User: The target is the molybdopterin synthase sulfur carrier subunit from Archaea.

Target sequence: MPLNSVLMQVKVLAFGPLAEEMGGREHIVEVPPSTSIRFLLEELGVDGWISQGLVISVNGEKVDGDEPLSEGDEVALLPPVSGG

Starting antibody Fv: VH: EVQLVESGGGLVQPGGSLRLSCAASGFTFSSSNMNWVRQAPGKGLEWVGEIKSKGNGGTTHYAESVKGRFTISRDDSKNSLYLQMNSLKTEDTAVYYCARLGKVGITTTDEEYNVSPWGQGTTVTVSS VL: DIVMTQTPLSLSVTPGQPASISCKSSQSLLGFIARTQLNWVLQKPGQSPQRLIYEVSNRDSGVPDRFSGSGSGTDFTLKISRVEAEDVGVYYCMQTLELPTFGQGTKLEIK

Expert: All structures and binding outcomes here are computational predictions, and none has been measured.

User: Numbering sequentially along each chain, the first step pairs heavy N56F in CDR-H2 with light A34H in CDR-L1. What happens?

Expert: The pair is predicted to be deleterious. Heavy N56 hydrogen bonds to target E21 and the backbone of target G45, G48 and W49, whereas light A34 only grazes target N4. The variant cannot be placed reliably. Phenylalanine cannot reproduce an amide's hydrogen bonds, a likely cause, although the two changes are not separated.

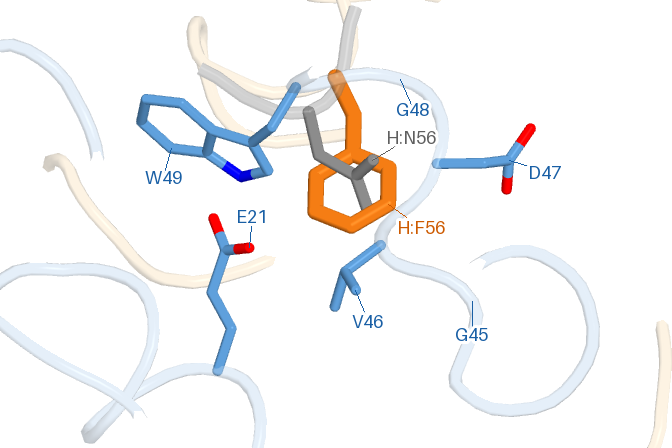
Heavy N56F, with the old side chain gray, the new one orange, and target residues including E21, V46 and W49 blue. Each close-up shows one of several predicted models, with close polar atoms joined by dashes; the text follows the consensus of the predictions, so the two can differ.

User: What about heavy S53F with heavy K54L, both in CDR-H2?

Expert: This is inferior to the start by the score. Heavy S53 hydrogen bonds to target E21, and heavy K54 brushes target Q52. No dependable pose emerges, but replacing a small hydroxyl with a bulky ring plausibly deprives the E21 carboxylate of a partner.

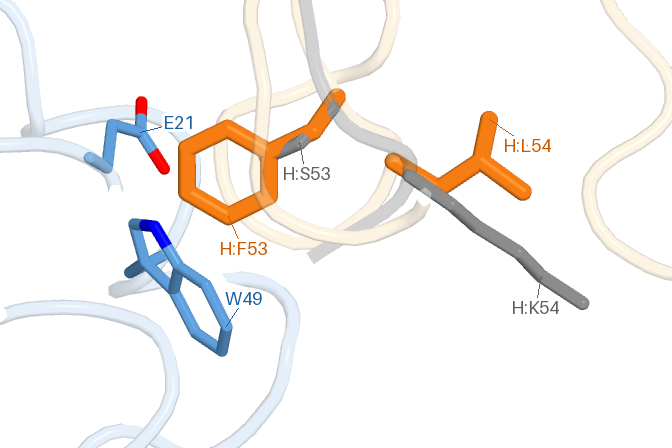
Heavy S53F and K54L, laid onto the earlier pose beside target E21 and W49.

User: And heavy S31V in CDR-H1 with light F32W in CDR-L1?

Expert: Together they are predicted to be deleterious. Heavy S31 rests against target P17 and E20, while light F32 lies against target V31, P32, T35, F39 and E43. Both replacements add bulk and might crowd their sites, but the variant's placement is too uncertain to tell.

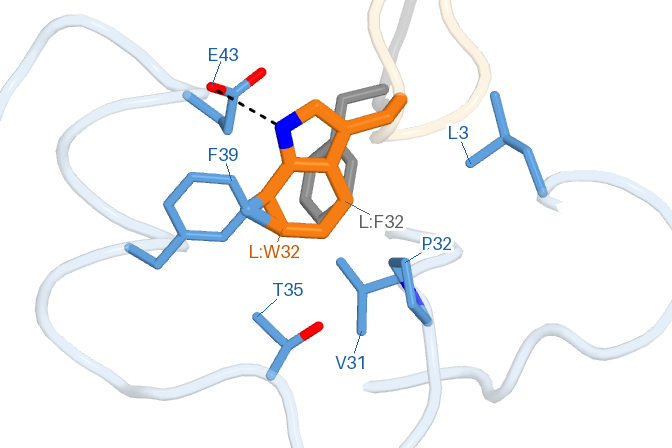
Light F32W near target V31, P32, T35, F39 and E43.

User: Suppose light F32Y is paired with heavy T28L in CDR-H1?

Expert: That is predicted to be neutral, so the start remains the current lead. Heavy L28 settles against target E20, which threonine only skimmed. Light Y32 keeps target F39 and E43 but loses V31, P32 and T35, and heavy R100 loses its hydrogen bond to the target E20 backbone. Gains and losses may cancel.

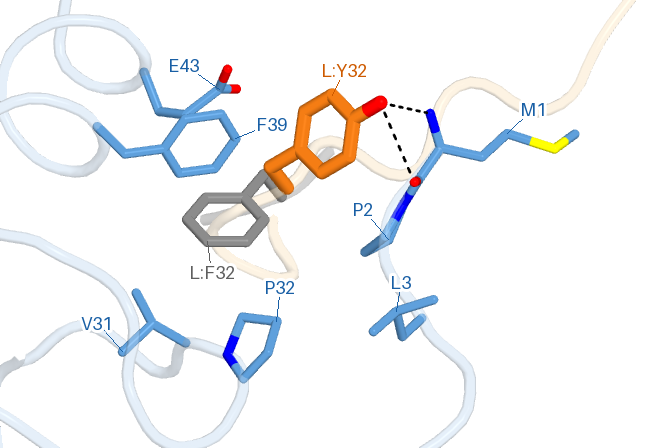
Light F32Y near target V31, P32, F39 and E43.

User: How does heavy N56L fare with light L30S in CDR-L1?

Expert: By the score it is inferior, and its binding mode is unresolved. Light L30 has only marginal contact with target L3, so suspicion falls on heavy N56L. Leucine is close to asparagine in size but cannot hydrogen bond through its side chain, suggesting that filling this space is not enough.

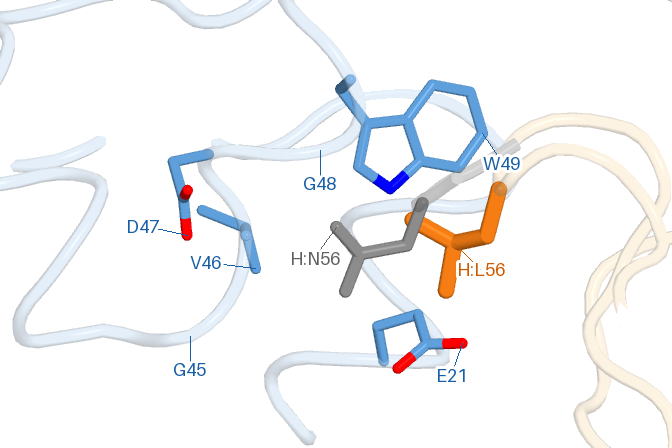
Heavy N56L beside target E21, G45, V46, G48 and W49.

User: What does light I33L in CDR-L1 do alone?

Expert: It is predicted to be deleterious. Light I33 nestles against target V29, E43 and L44, and the leucine variant has no trustworthy pose. The two side chains share size and hydrophobicity, so the position of the branch probably matters on this patch.

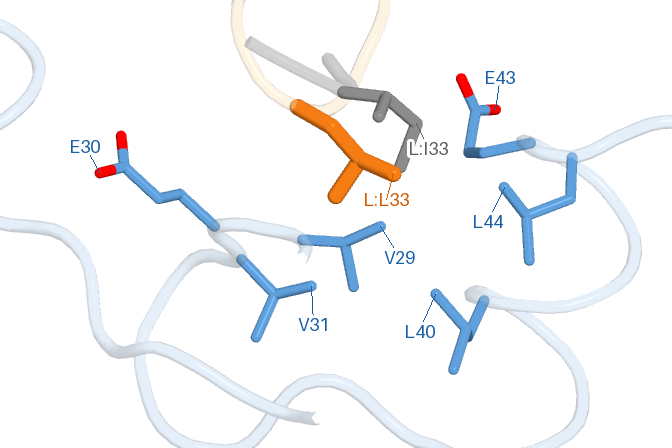
Light I33L among target V29, V31, L40, E43 and L44.

User: And heavy S31G alone?

Expert: This step is inferior by the score, leaving the start as the current lead. Glycine removes the side chain beside target P17 and E20 and makes the backbone more flexible. Either could hurt, but there is no reliable complex to distinguish them.

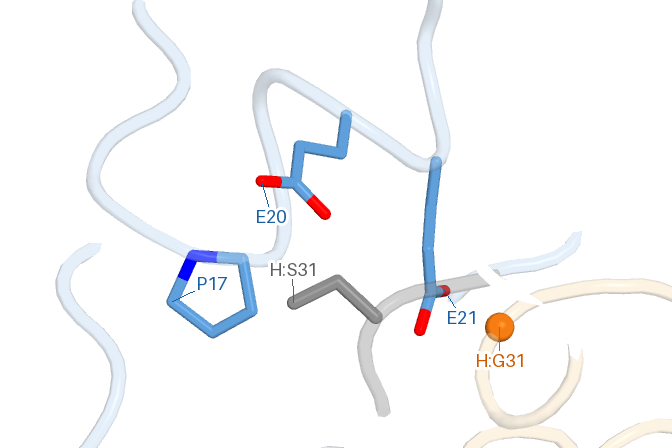
Heavy S31G beside target P17, E20 and E21.

User: What happens with heavy Y113L in CDR-H3?

Expert: The change is predicted to be beneficial, and the variant becomes the current lead. Tyrosine lies along target A19, E20, G23, G24 and R25 and hydrogen bonds to R25. Leucine keeps all but the R25 contacts. Meanwhile, heavy N33 gains a hydrogen bond to target E21, and heavy D110 gains one to the target R25 backbone. The smaller side chain may let neighbouring residues settle closer.

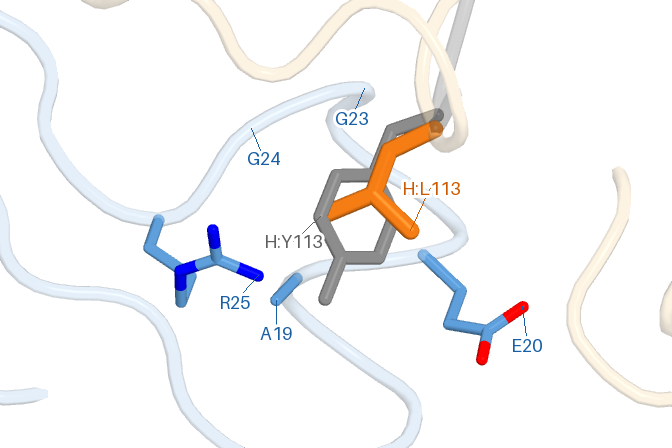
Heavy Y113L against target A19, E20, G23, G24 and R25.

User: On that background, what about heavy G55S in CDR-H2?

Expert: It is inferior by the score and is not kept. Glycine lightly touches target G48, W49 and Q52, while serine makes fuller contact with W49. The contacts do not explain the decline; the loop may favor a backbone shape that glycine adopts more easily.

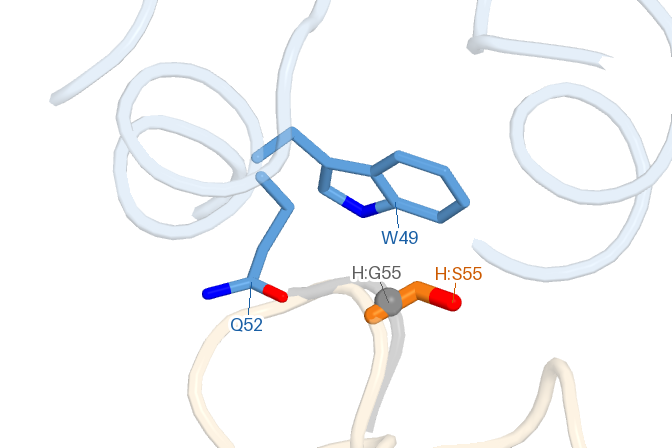
Heavy G55S beside target W49 and Q52.

User: How do heavy N56V and light I33R do together?

Expert: They are predicted to be strongly deleterious, with no credible pose. Valine cannot supply the hydrogen bonds that heavy N56 makes to target E21 and the nearby backbone. Arginine puts a long, charged side chain where light I33 meets hydrophobic target V31 in the current lead. Both could contribute.

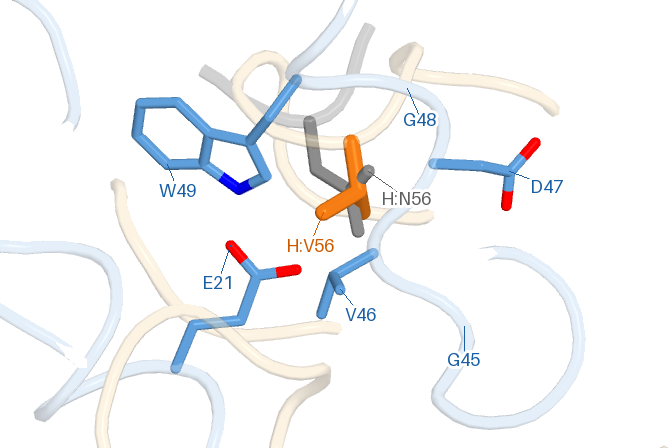
Heavy N56V, laid onto the earlier pose near target E21, G45, V46, G48 and W49.

User: What about light R35I with light Q37Y, both in CDR-L1?

Expert: This pair is far superior by the score and joins the current lead. Light Q37 has no consistent target contact, whereas Y37 lies against target E43 and hydrogen bonds to its side chain and backbone. Light R35 grazes target L44, and I35 grazes both V29 and L44. Light F32 loses its contact with target E43. The tyrosine's reach looks like the main gain, but removing a charge beside hydrophobic residues may also help, and neither change is tested alone.

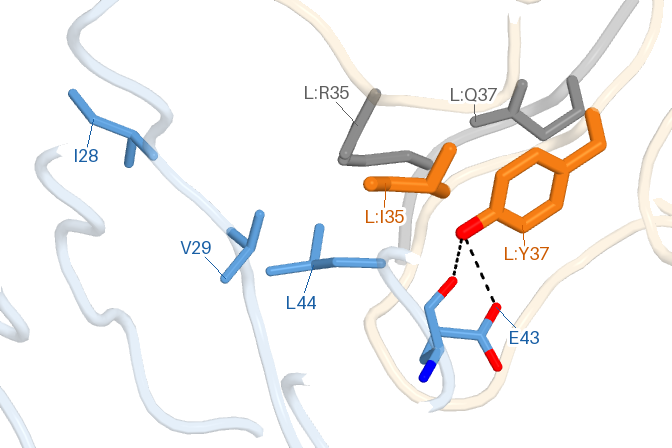
Light R35I and Q37Y near target I28, V29, E43 and L44.

User: And heavy S31K with heavy L113T?

Expert: The result is far inferior by the score. In the current lead, heavy S31 touches target P17 and E20 and shares a backbone hydrogen bond with E21, while heavy L113 covers target A19, G23, G24 and R25. The variant cannot be positioned with confidence. Lysine may be too long for its site, and threonine too short and polar to replace leucine.

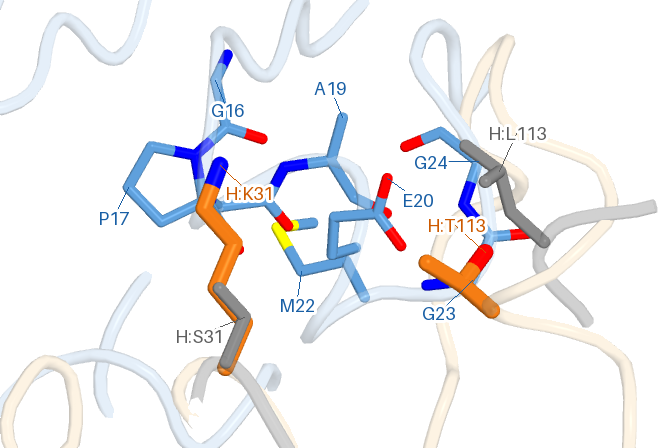
Heavy S31K and L113T, laid onto the earlier pose near target P17, A19, E20, G23 and G24.

User: What follows from heavy G102L with heavy I106S, both in CDR-H3?

Expert: They are predicted to be beneficial, and both are carried forward. Heavy L102 reaches target G23, where glycine had no stable contact. Heavy I106 only brushes target E26, H27 and I28, but S106 sits against G24, hydrogen bonds to the E26 backbone and pairs its own backbone with that of G23. Light I33 regains target V29, while light Y37 loses its bond to the target E43 backbone. A small polar residue plausibly suits this exposed stretch of target backbone, though the credit cannot be divided between the changes.

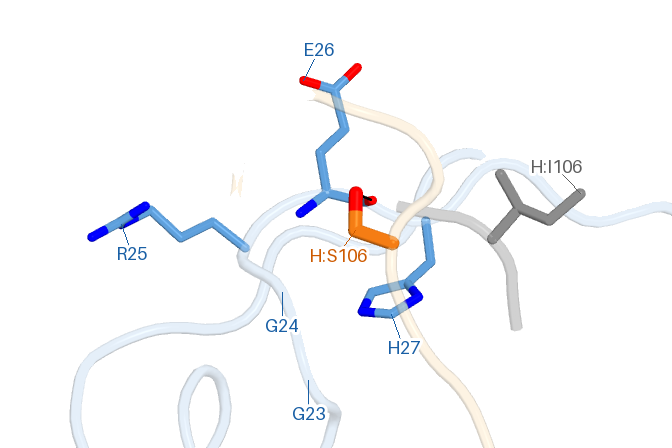
Heavy I106S near target G23, G24, E26 and H27, with the old binder laid onto the new pose.

User: What about heavy S106G with heavy D110S in the same loop?

Expert: This step is predicted to be neutral and is not kept. Heavy G106 retains only the backbone bond to target G23. Heavy D110 touches target G24 and holds R25 through a salt bridge and a hydrogen bond to its backbone, whereas S110 scarcely reaches R25. Heavy T107, however, gains a backbone bond with target E26 and contact with I28, which may compensate.

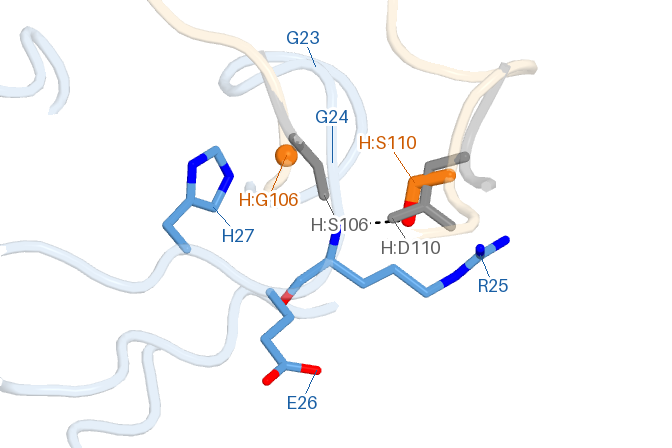
Heavy S106G and D110S beside target G23, G24, R25 and E26.

User: And heavy G57Y in CDR-H2?

Expert: It is also predicted to be neutral, so the current lead stands. Tyrosine leans on target G48 and Q52, which glycine hardly reaches. The ring appears to fit, but the added contact brings no clear advantage.

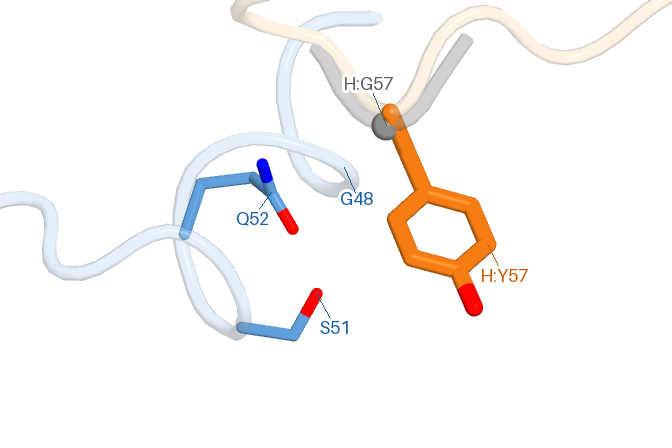
Heavy G57Y near target G48, S51 and Q52.

User: Which design is best overall?

Expert: It is the one carrying heavy G102L, I106S and Y113L with light R35I and Q37Y. It is far superior to the start by the score, and its interface is predicted with confidence.

Final sequence: VH: EVQLVESGGGLVQPGGSLRLSCAASGFTFSSSNMNWVRQAPGKGLEWVGEIKSKGNGGTTHYAESVKGRFTISRDDSKNSLYLQMNSLKTEDTAVYYCARLLKVGSTTTDEELNVSPWGQGTTVTVSS VL: DIVMTQTPLSLSVTPGQPASISCKSSQSLLGFIAITYLNWVLQKPGQSPQRLIYEVSNRDSGVPDRFSGSGSGTDFTLKISRVEAEDVGVYYCMQTLELPTFGQGTKLEIK

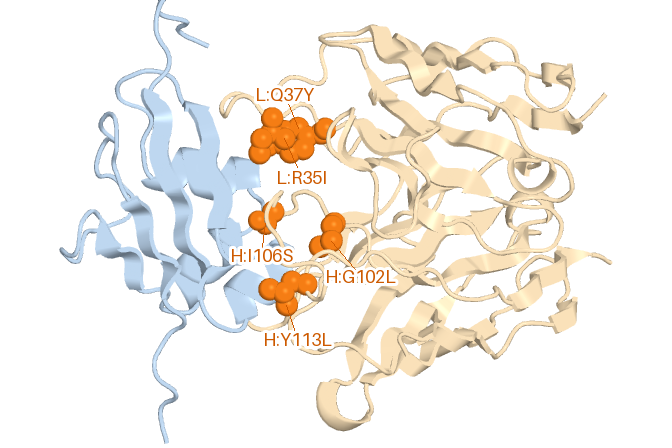
The whole final complex, with the target pale blue, the binder pale orange and side chains that differ from the start as orange spheres.

User: What does this target want from a binder?

Expert: The predictions favor compact hydrogen bonding partners around target E21, namely heavy N33, S53 and N56, with serine at heavy 31 and glycine at heavy 55. Along target G23 to E26, they favor leucine over tyrosine at heavy 113, and heavy L102 together with S106. Heavy D110 and E112 form salt bridges with target R25, although D110 appears replaceable when heavy S106G accompanies the change.

On the light chain, they favor an aromatic residue at 32 against target F39, isoleucine at 33 on the patch formed by target V29, V31, L40 and L44, and I35 paired with Y37, whose ring and hydroxyl suit target E43.

They disfavor light I33L and heavy S31G or G55S. Judging from paired changes only, they also argue against hydrophobic replacements at heavy 53 and 56, larger residues at heavy 31, threonine at heavy 113, tryptophan at light 32 and arginine at light 33.